Scientist: What surface of the bacterial DNA repair protein RadC does this 65-residue minibinder cover?

The target sequence is: MQLEKIIEITRIKQEIKEVEETYKDILPERIKGSTDALDFAQALIGDDDREVFLVMCLNIKNEITVVHRCHIGALGASIVHPREVFKSAIMSNAHSIIVAHNHPSGNCQHSPEDVKVSERLIKVGEILNIEVLDSLIVSHQDAVSLKELRVI

The starting binder is: SKHVRSVVSYARRLHARLIRTIRYGGGSREALEEIRYVRRYLRATLARLRELDIDAWRRFMEAAQ

The predicted pose of the binder on its target:
Amino acid sequence: MQLEKIIEITRIKQEIKEVEETYKDILPERIKGSTDALDFAQALIGDDDREVFLVMCLNIKNEITVVHRCHIGALGASIVHPREVFKSAIMSNAHSIIVAHNHPSGNCQHSPEDVKVSERLIKVGEILNIEVLDSLIVSHQDAVSLKELRVI
Amino acid sequence: SKHVRSVVSYARRLHARLIRTIRYGGGSREALEEIRYVRRYLRATLARLRELDIDAWRRFMEAAQ
Repeated sequence: MQLEKIIEITRIKQEIKEVEETYKDILPERIKGSTDALDFAQALIGDDDREVFLVMCLNIKNEITVVHRCHIGALGASIVHPREVFKSAIMSNAHSIIVAHNHPSGNCQHSPEDVKVSERLIKVGEILNIEVLDSLIVSHQDAVSLKELRVI
Repeated sequence: SKHVRSVVSYARRLHARLIRTIRYGGGSREALEEIRYVRRYLRATLARLRELDIDAWRRFMEAAQ
């Protein structure tokens, strides 16, 4: 009586759908530096009234190919699971990722928890060979790169 | 709307980026490339903003001078 039900994965397919008009209007051609990623992330989630954790999957040309909102709500950074963050990256064969989250307060000062989450994701990315290039904090007023601040 | 707010936020960042590069870029090759890139995207973003919400576009243009 140990195993009553099992999920068998027999097929995985991807469907290409039209991107939301918002993405089309604010998506850079490619990520050439942190400013490109900061501009996009702030425009997309900076003024959200709830905390959102965003994963941007990049191909080898540093183009954003997937945008994944993997956490929405008032949950703390310690609830961000690497399994959920990397799910879209693995499924899309991402070369690298950039992560971002917003602070509804408007204050982009990083917390110790923000740093811990970022460091954990970097370690997992090293194992998976899917590099975490940066971790961003955005608000309606401001946007910061943890890599540029040298806290990661 | 959220869509309009995102476009306004993007335009604001592009505009600030443009001004900063013109003021502090020193005319370098990198600064000139940045100016060309940002102007292209800012022009397209503002055209889109005008289509989406002409009042938001007017407010942006007045503030940016």

Colleague: It covers the target's helical stretches from E21 to I26 and T35 to L44, the loop between them, and nearby D47. The surface is largely acidic, with nonpolar side chains at I26, A43 and L44. Two binder helices lie against it. All the structures and binding effects here are computed, not measured. Each mutant is built from and compared with the reference, the best design so far.

Scientist: What does S6V do in the binder's first helix?

Colleague: S6 hydrogen-bonds to the backbone of the target's A43. With valine, predicted binding is about level, so the reference stays. V6 rests against the target's T22, I26 and A43, but the serine bond goes, and binder K2 loses its links to target L44 and D47. These changes may cancel out.

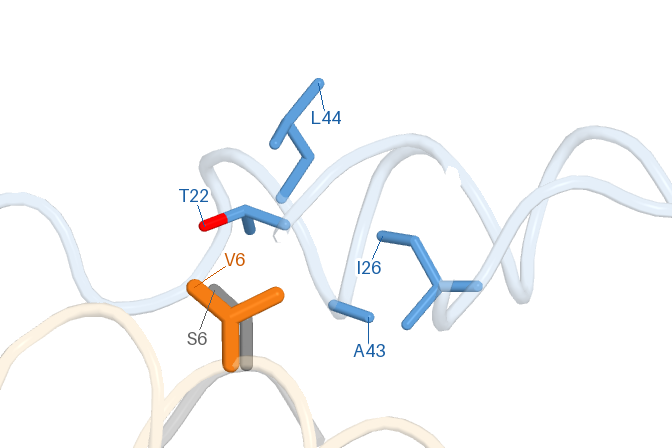
S6V, with the old side chain gray, the new one orange, and target T22, I26, A43 and L44 blue. Only one of the repeated predictions is pictured each time, with dashes for its possible hydrogen bonds; the text follows the consensus of the predictions, so the two can differ.

Scientist: And L14V, further along that helix?

Colleague: L14 only grazes the target's D39. The mutation brings a predicted loss, and the binder cannot be placed reliably. So marginal a contact explains little, though valine may support the helix less well than leucine.

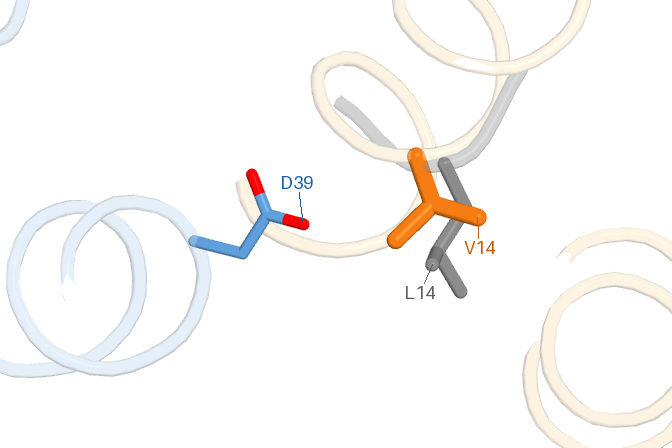
L14V beside target D39.

Scientist: What about S6Q+Y10L?

Colleague: In the first helix, S6 bonds to the target's A43 backbone, while Y10 lies against target I26, D39 and A43. The pair gives a predicted gain and becomes the reference. Q6 touches target A43 and L44 and bonds to the L44 backbone, while L10 retains I26 and D39. Binder Y41 gains hydrogen bonds to the target backbone at I26 and L27, although binder K2 lets go of target L44 and D47. The smaller leucine may let the second helix settle closer, but this mutant alone cannot divide the credit.

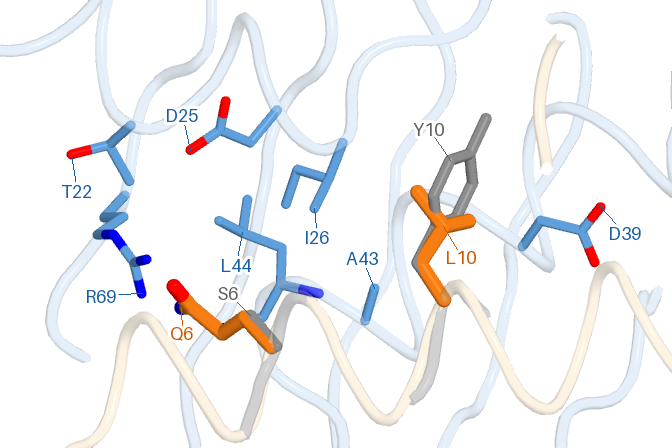
S6Q+Y10L among target I26, D39, A43 and L44.

Scientist: What happens with L10Y, keeping Q6?

Colleague: L10 sits against the target's I26 and D39. Restoring tyrosine causes a large predicted loss. The ring adds contact with target A43, but binder Y41 gives up its backbone bonds to target I26 and L27 and its contact with P28, bonding to E29 instead. Leucine therefore matters alongside Q6, probably because a bulkier residue disturbs how Y41 meets the loop.

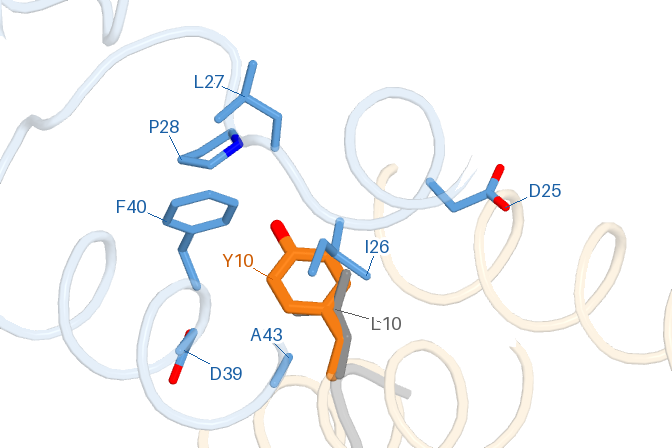
L10Y with target I26, L27, P28, D39 and A43.

Scientist: How does R48E fare in the binder's second helix?

Colleague: R48 forms salt bridges with the target's E21 and D25 and leans on D25. The predicted loss is large, with no dependable bound arrangement. Glutamate puts a negative charge beside those acids, likely turning attraction into repulsion.

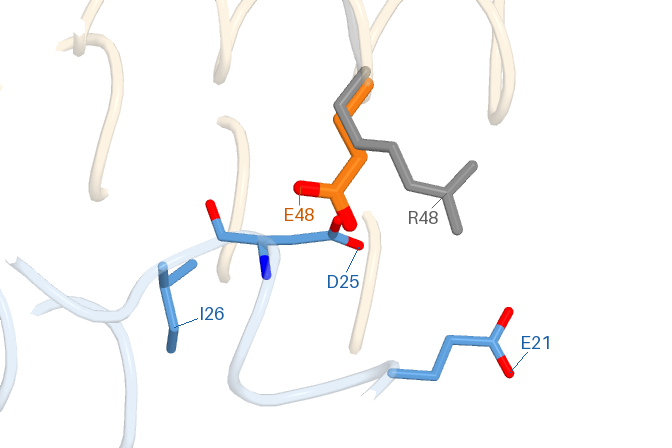
R48E overlaid on the reference pose, near target E21 and D25.

Scientist: And L52Q, a turn further on?

Colleague: L52 makes only glancing contact with the target's D25. Glutamine produces a large predicted loss and leaves the binder's placement uncertain. The contacts don't account for that, but leucine may help hold the binder's own helices together.

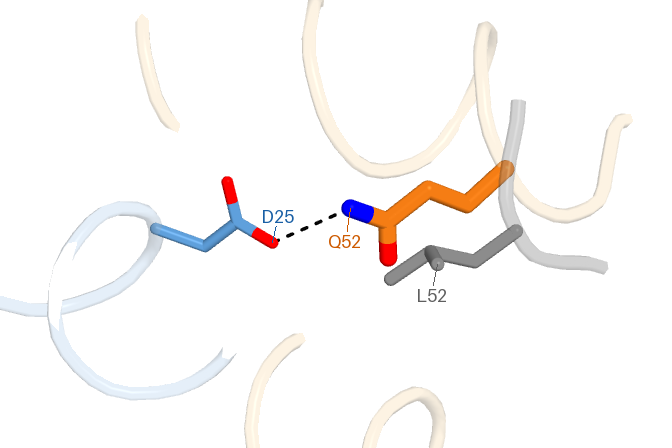
L52Q beside target D25.

Scientist: What comes of R5Y+R13E in the first helix?

Colleague: R5 pairs with the target's D47. R13 bridges to target D39, hydrogen-bonds to Q42 and lies along both and L38. Together the mutations give a large predicted loss, and no trustworthy complex emerges. Removing positive charges and adding an acid plausibly suits this acidic surface poorly, though neither mutation can be blamed individually.

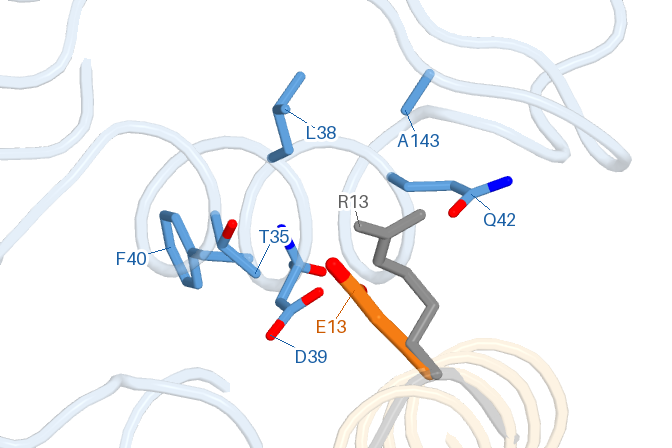
R13E overlaid on the reference pose, near target L38, D39 and Q42.

Scientist: Back at binder position 52, what does L52F do?

Colleague: The leucine just brushes target D25. Phenylalanine also brings a large predicted loss, without a clear binding geometry. Since both a polar and an aromatic replacement fare badly, leucine's particular shape may matter as well as its hydrophobicity.

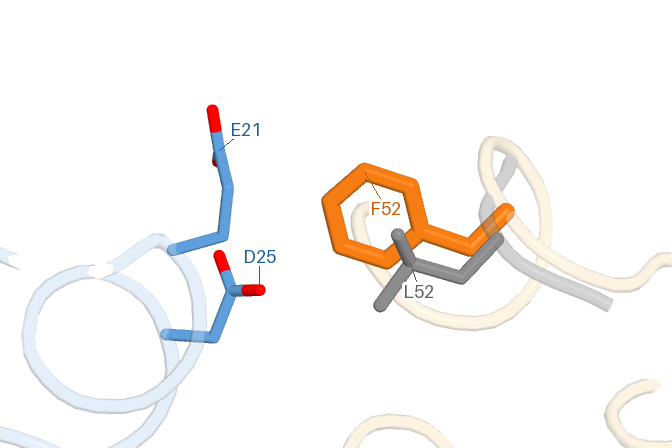
L52F near target E21 and D25.

Scientist: What about R48P?

Colleague: This replaces the arginine paired with the target's E21 and D25. A large predicted loss follows, and the new contacts cannot be assigned. Proline may distort the helix, but like glutamate it also removes the positive charge, which could contribute to both results.

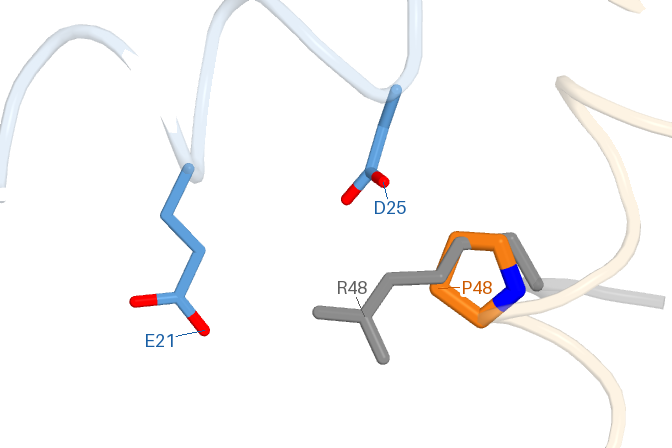
R48P overlaid on the reference pose, beside target E21 and D25.

Scientist: How about Y37W in the second helix?

Colleague: Y37 rests against K32 in the target's loop. Tryptophan leads to a large predicted loss, with no well-defined docking. Its larger double ring may not fit beside the loop.

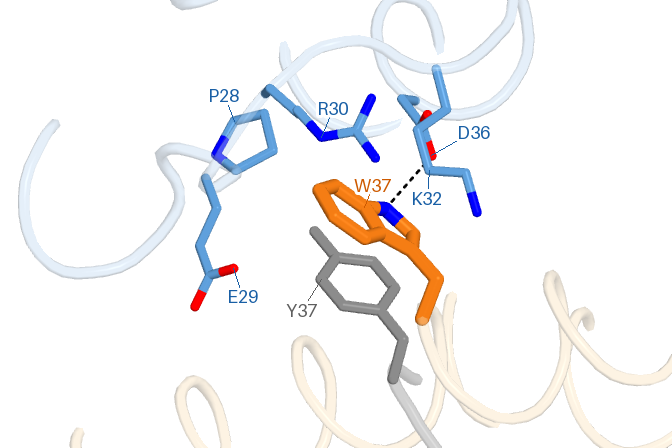
Y37W near target P28, E29 and K32.

Scientist: And R17N in the first helix?

Colleague: R17 touches the target's T35 and forms salt bridges with D36 and D39, while sitting near the like-charged K32. This mutant shows a large predicted loss, and its position on the target is unresolved. Short, neutral asparagine probably cannot replace arginine's reach and charge.

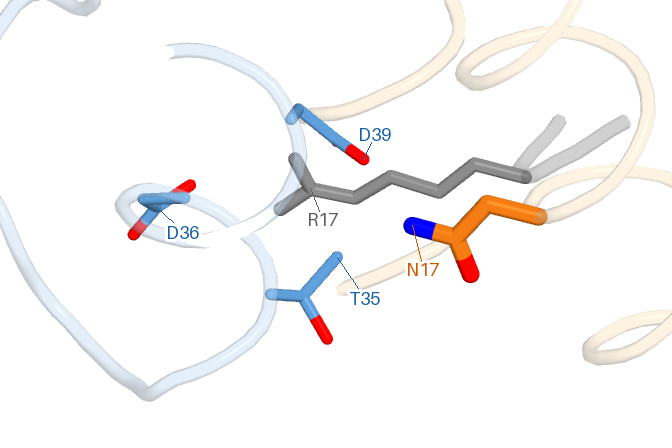
R17N with target T35, D36 and D39.

Scientist: What does Q6V do now that the binder carries L10?

Colleague: Q6 contacts the target's A43 and L44 and bonds to the L44 backbone. Valine yields a predicted gain and is carried forward in the reference. It nestles among target T22, I26, A43 and L44, while binder R13 slips off target L38. Compact nonpolar packing seems to outweigh the hydrogen bond. Valine only matches serine when the binder has Y10, so its value may depend on its neighbours and on what it replaces.

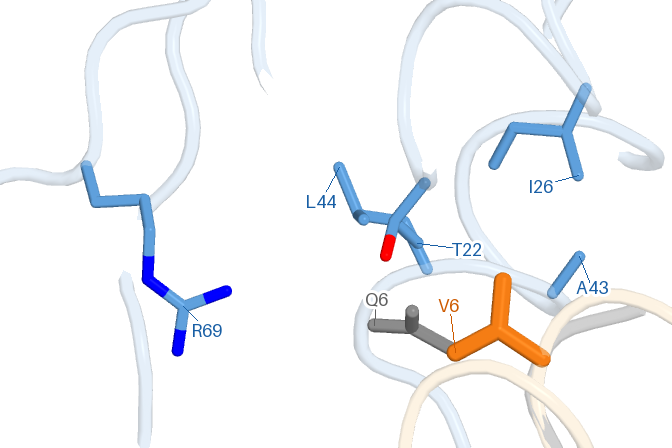
Q6V among target T22, I26, A43 and L44.

Scientist: What about S9I+Y37F, one mutation in each helix?

Colleague: S9 touches the target's A43. In this reference, Y37 lies against target E29 and K32 and hydrogen-bonds to the E29 backbone. The result is a large predicted loss. I9 still touches A43, whereas F37 retains only K32. The missing tyrosine hydroxyl is a plausible cause, but isoleucine could contribute too.

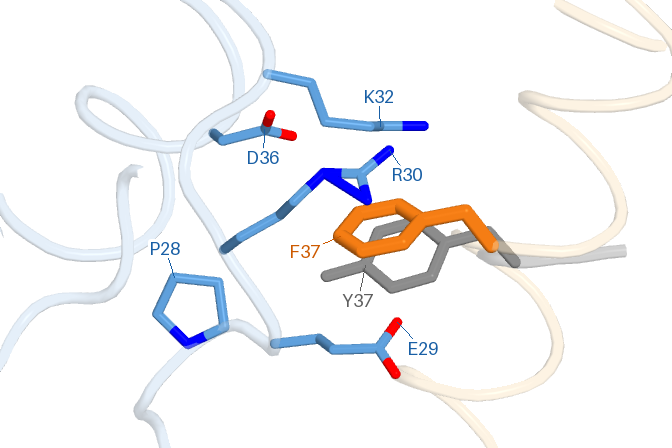
Y37F near target P28, E29 and K32.

Scientist: And S9R by itself?

Colleague: The serine's only partner is target A43. Arginine gives a predicted gain, making this mutant the reference. R9 lies against the target's A43 and D47, hydrogen-bonds to the A43 backbone and forms a salt bridge with D47. Binder R5 loses its own bridge to that acid, and binder R13 its bond to target Q42. The trade likely pays because a single long side chain supplies packing, charge pairing and a backbone bond.

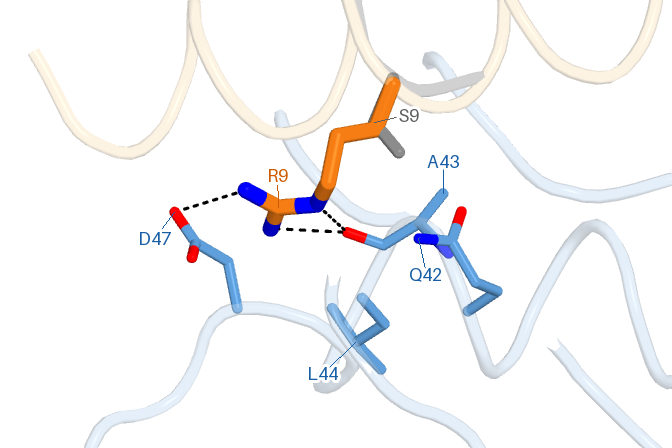
S9R with target Q42, A43, L44 and D47.

Scientist: How does R17K compare?

Colleague: R17 still contacts target T35 and pairs with D36 and D39, close to K32. Lysine incurs a large predicted loss. Yet it keeps those salt bridges and hydrogen-bonds to T35, and binder R5 regains target D47. Binder E34 pairs with target K32 but also approaches the like-charged D36. These contacts don't readily explain the loss. Arginine's broad, flat charged group may engage the acids better than lysine's single amine.

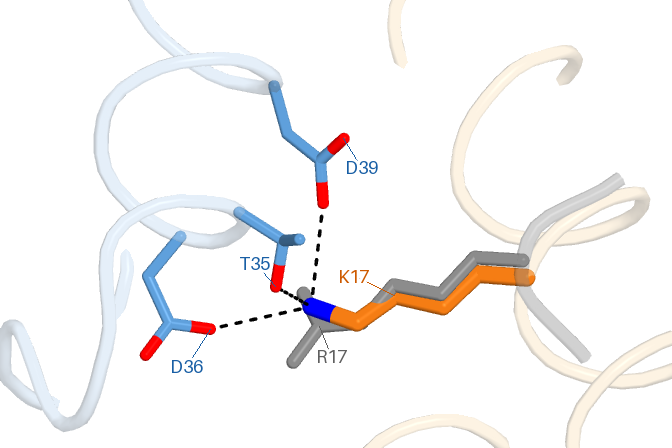
R17K beside target T35, D36 and D39.

Scientist: What happens with L14H+Y37L?

Colleague: L14 skims the target's D39, while Y37 bonds to the target's E29 backbone and touches E29 and K32. There is a large predicted loss, with no reliable placement. Leucine cannot make tyrosine's hydrogen bond, and histidine may unsettle the binder's own packing, but their effects cannot be separated.

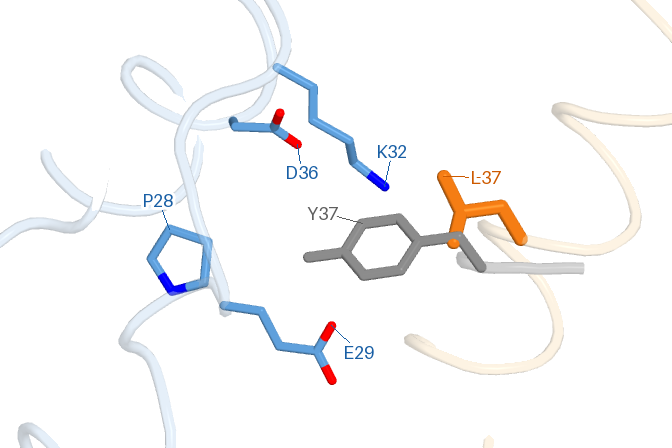
Y37L near target P28, E29, K32 and D36.

Scientist: And V6Q, with R9 in the binder?

Colleague: V6 here sits against the target's T22, I26 and A43. Going back to glutamine means a large predicted loss. Q6 bonds to target T22 and the L44 backbone and touches A43 and L44, and binder R5 and R13 recover earlier contacts. However, position 6 no longer meets target I26, and binder L10 leaves target A43. Added polar bonds apparently cannot make up for that nonpolar fit.

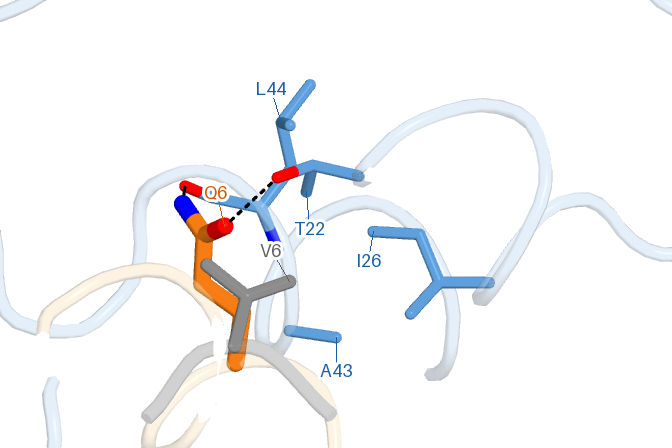
V6Q among target T22, I26, A43 and L44.

Scientist: What does H3S+R13F do in the first helix?

Colleague: H3 rests on the target's E21 and T22 and hydrogen-bonds to D25. R13 lies against target D39 and Q42, forming a salt bridge with D39. The pair suffers a large predicted loss, leaving the bound structure in doubt. Serine is probably too short to stand in for histidine, and phenylalanine cannot pair with an acid. Either or both could be responsible.

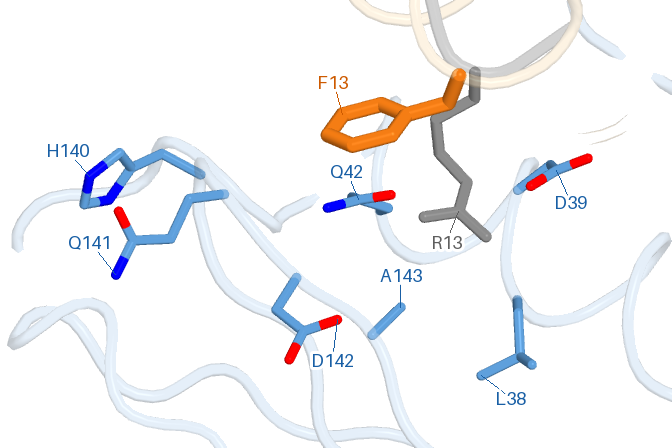
R13F near target L38, D39 and Q42.

Scientist: What about V6L?

Colleague: Valine's partners are again the target's T22, I26 and A43. For leucine, the predicted loss is large. L6 touches target T22 and L44 but misses I26 and A43, and binder L10 also loses A43, although binder R13 and Y41 add contacts. Hydrophobicity alone seems insufficient, with valine's shorter branched shape fitting this spot better.

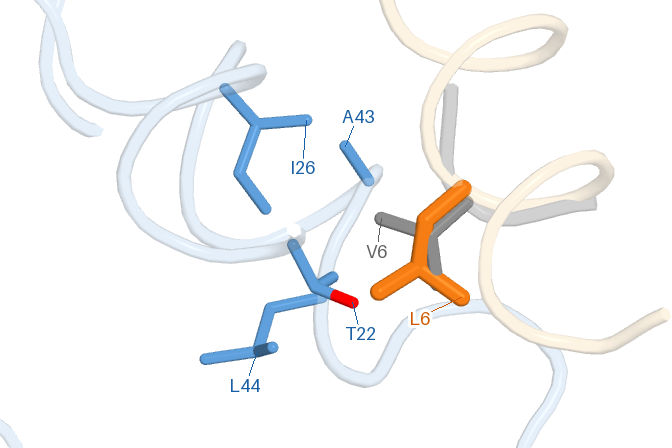
V6L among target T22, I26, A43 and L44.

Scientist: Which design comes out best overall?

Colleague: The one carrying S6V+S9R+Y10L, which shows a large predicted gain over the start and a confidently modelled interface.

Its sequence is: SKHVRVVVRLARRLHARLIRTIRYGGGSREALEEIRYVRRYLRATLARLRELDIDAWRRFMEAAQ

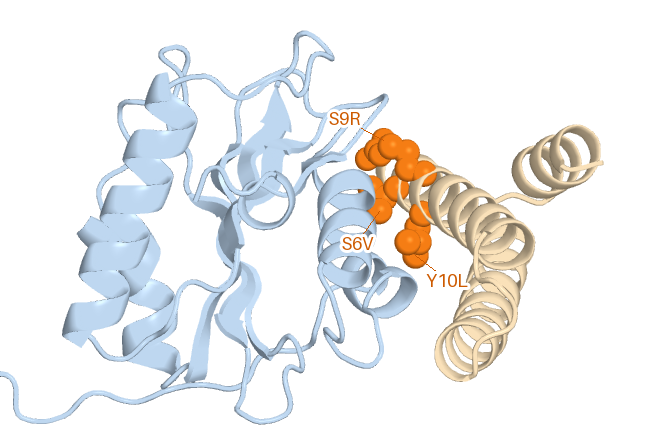
The whole final complex, with the target pale blue, the binder pale orange, and side chains that differ from the start as orange spheres.

Scientist: So what does this target want from a binder?

Colleague: The predictions favor a compact nonpolar centre, with binder V6 and L10 against target I26 and A43, surrounded by positive charge. Binder R9 pairs with target D47, R13 with D39, R17 with D36 and D39, and R48 with E21 and D25. Along the target's loop and its edge, binder Y37 and Y41 offer rings for packing and hydroxyls for backbone bonds. Binder H3 meets target D25, and binder R40 meets target E29. The case for H3 and R13 rests on contacts and paired mutations, and that for R40 and Y41 on contacts alone.

The predictions also favor keeping binder L14 and L52, although they scarcely reach the target. In the binder, they argue against glutamine or leucine in place of V6, tyrosine at position 10, tryptophan at 37, and an acid or proline at 48. At position 17 they favor arginine itself, even over lysine with the same charge.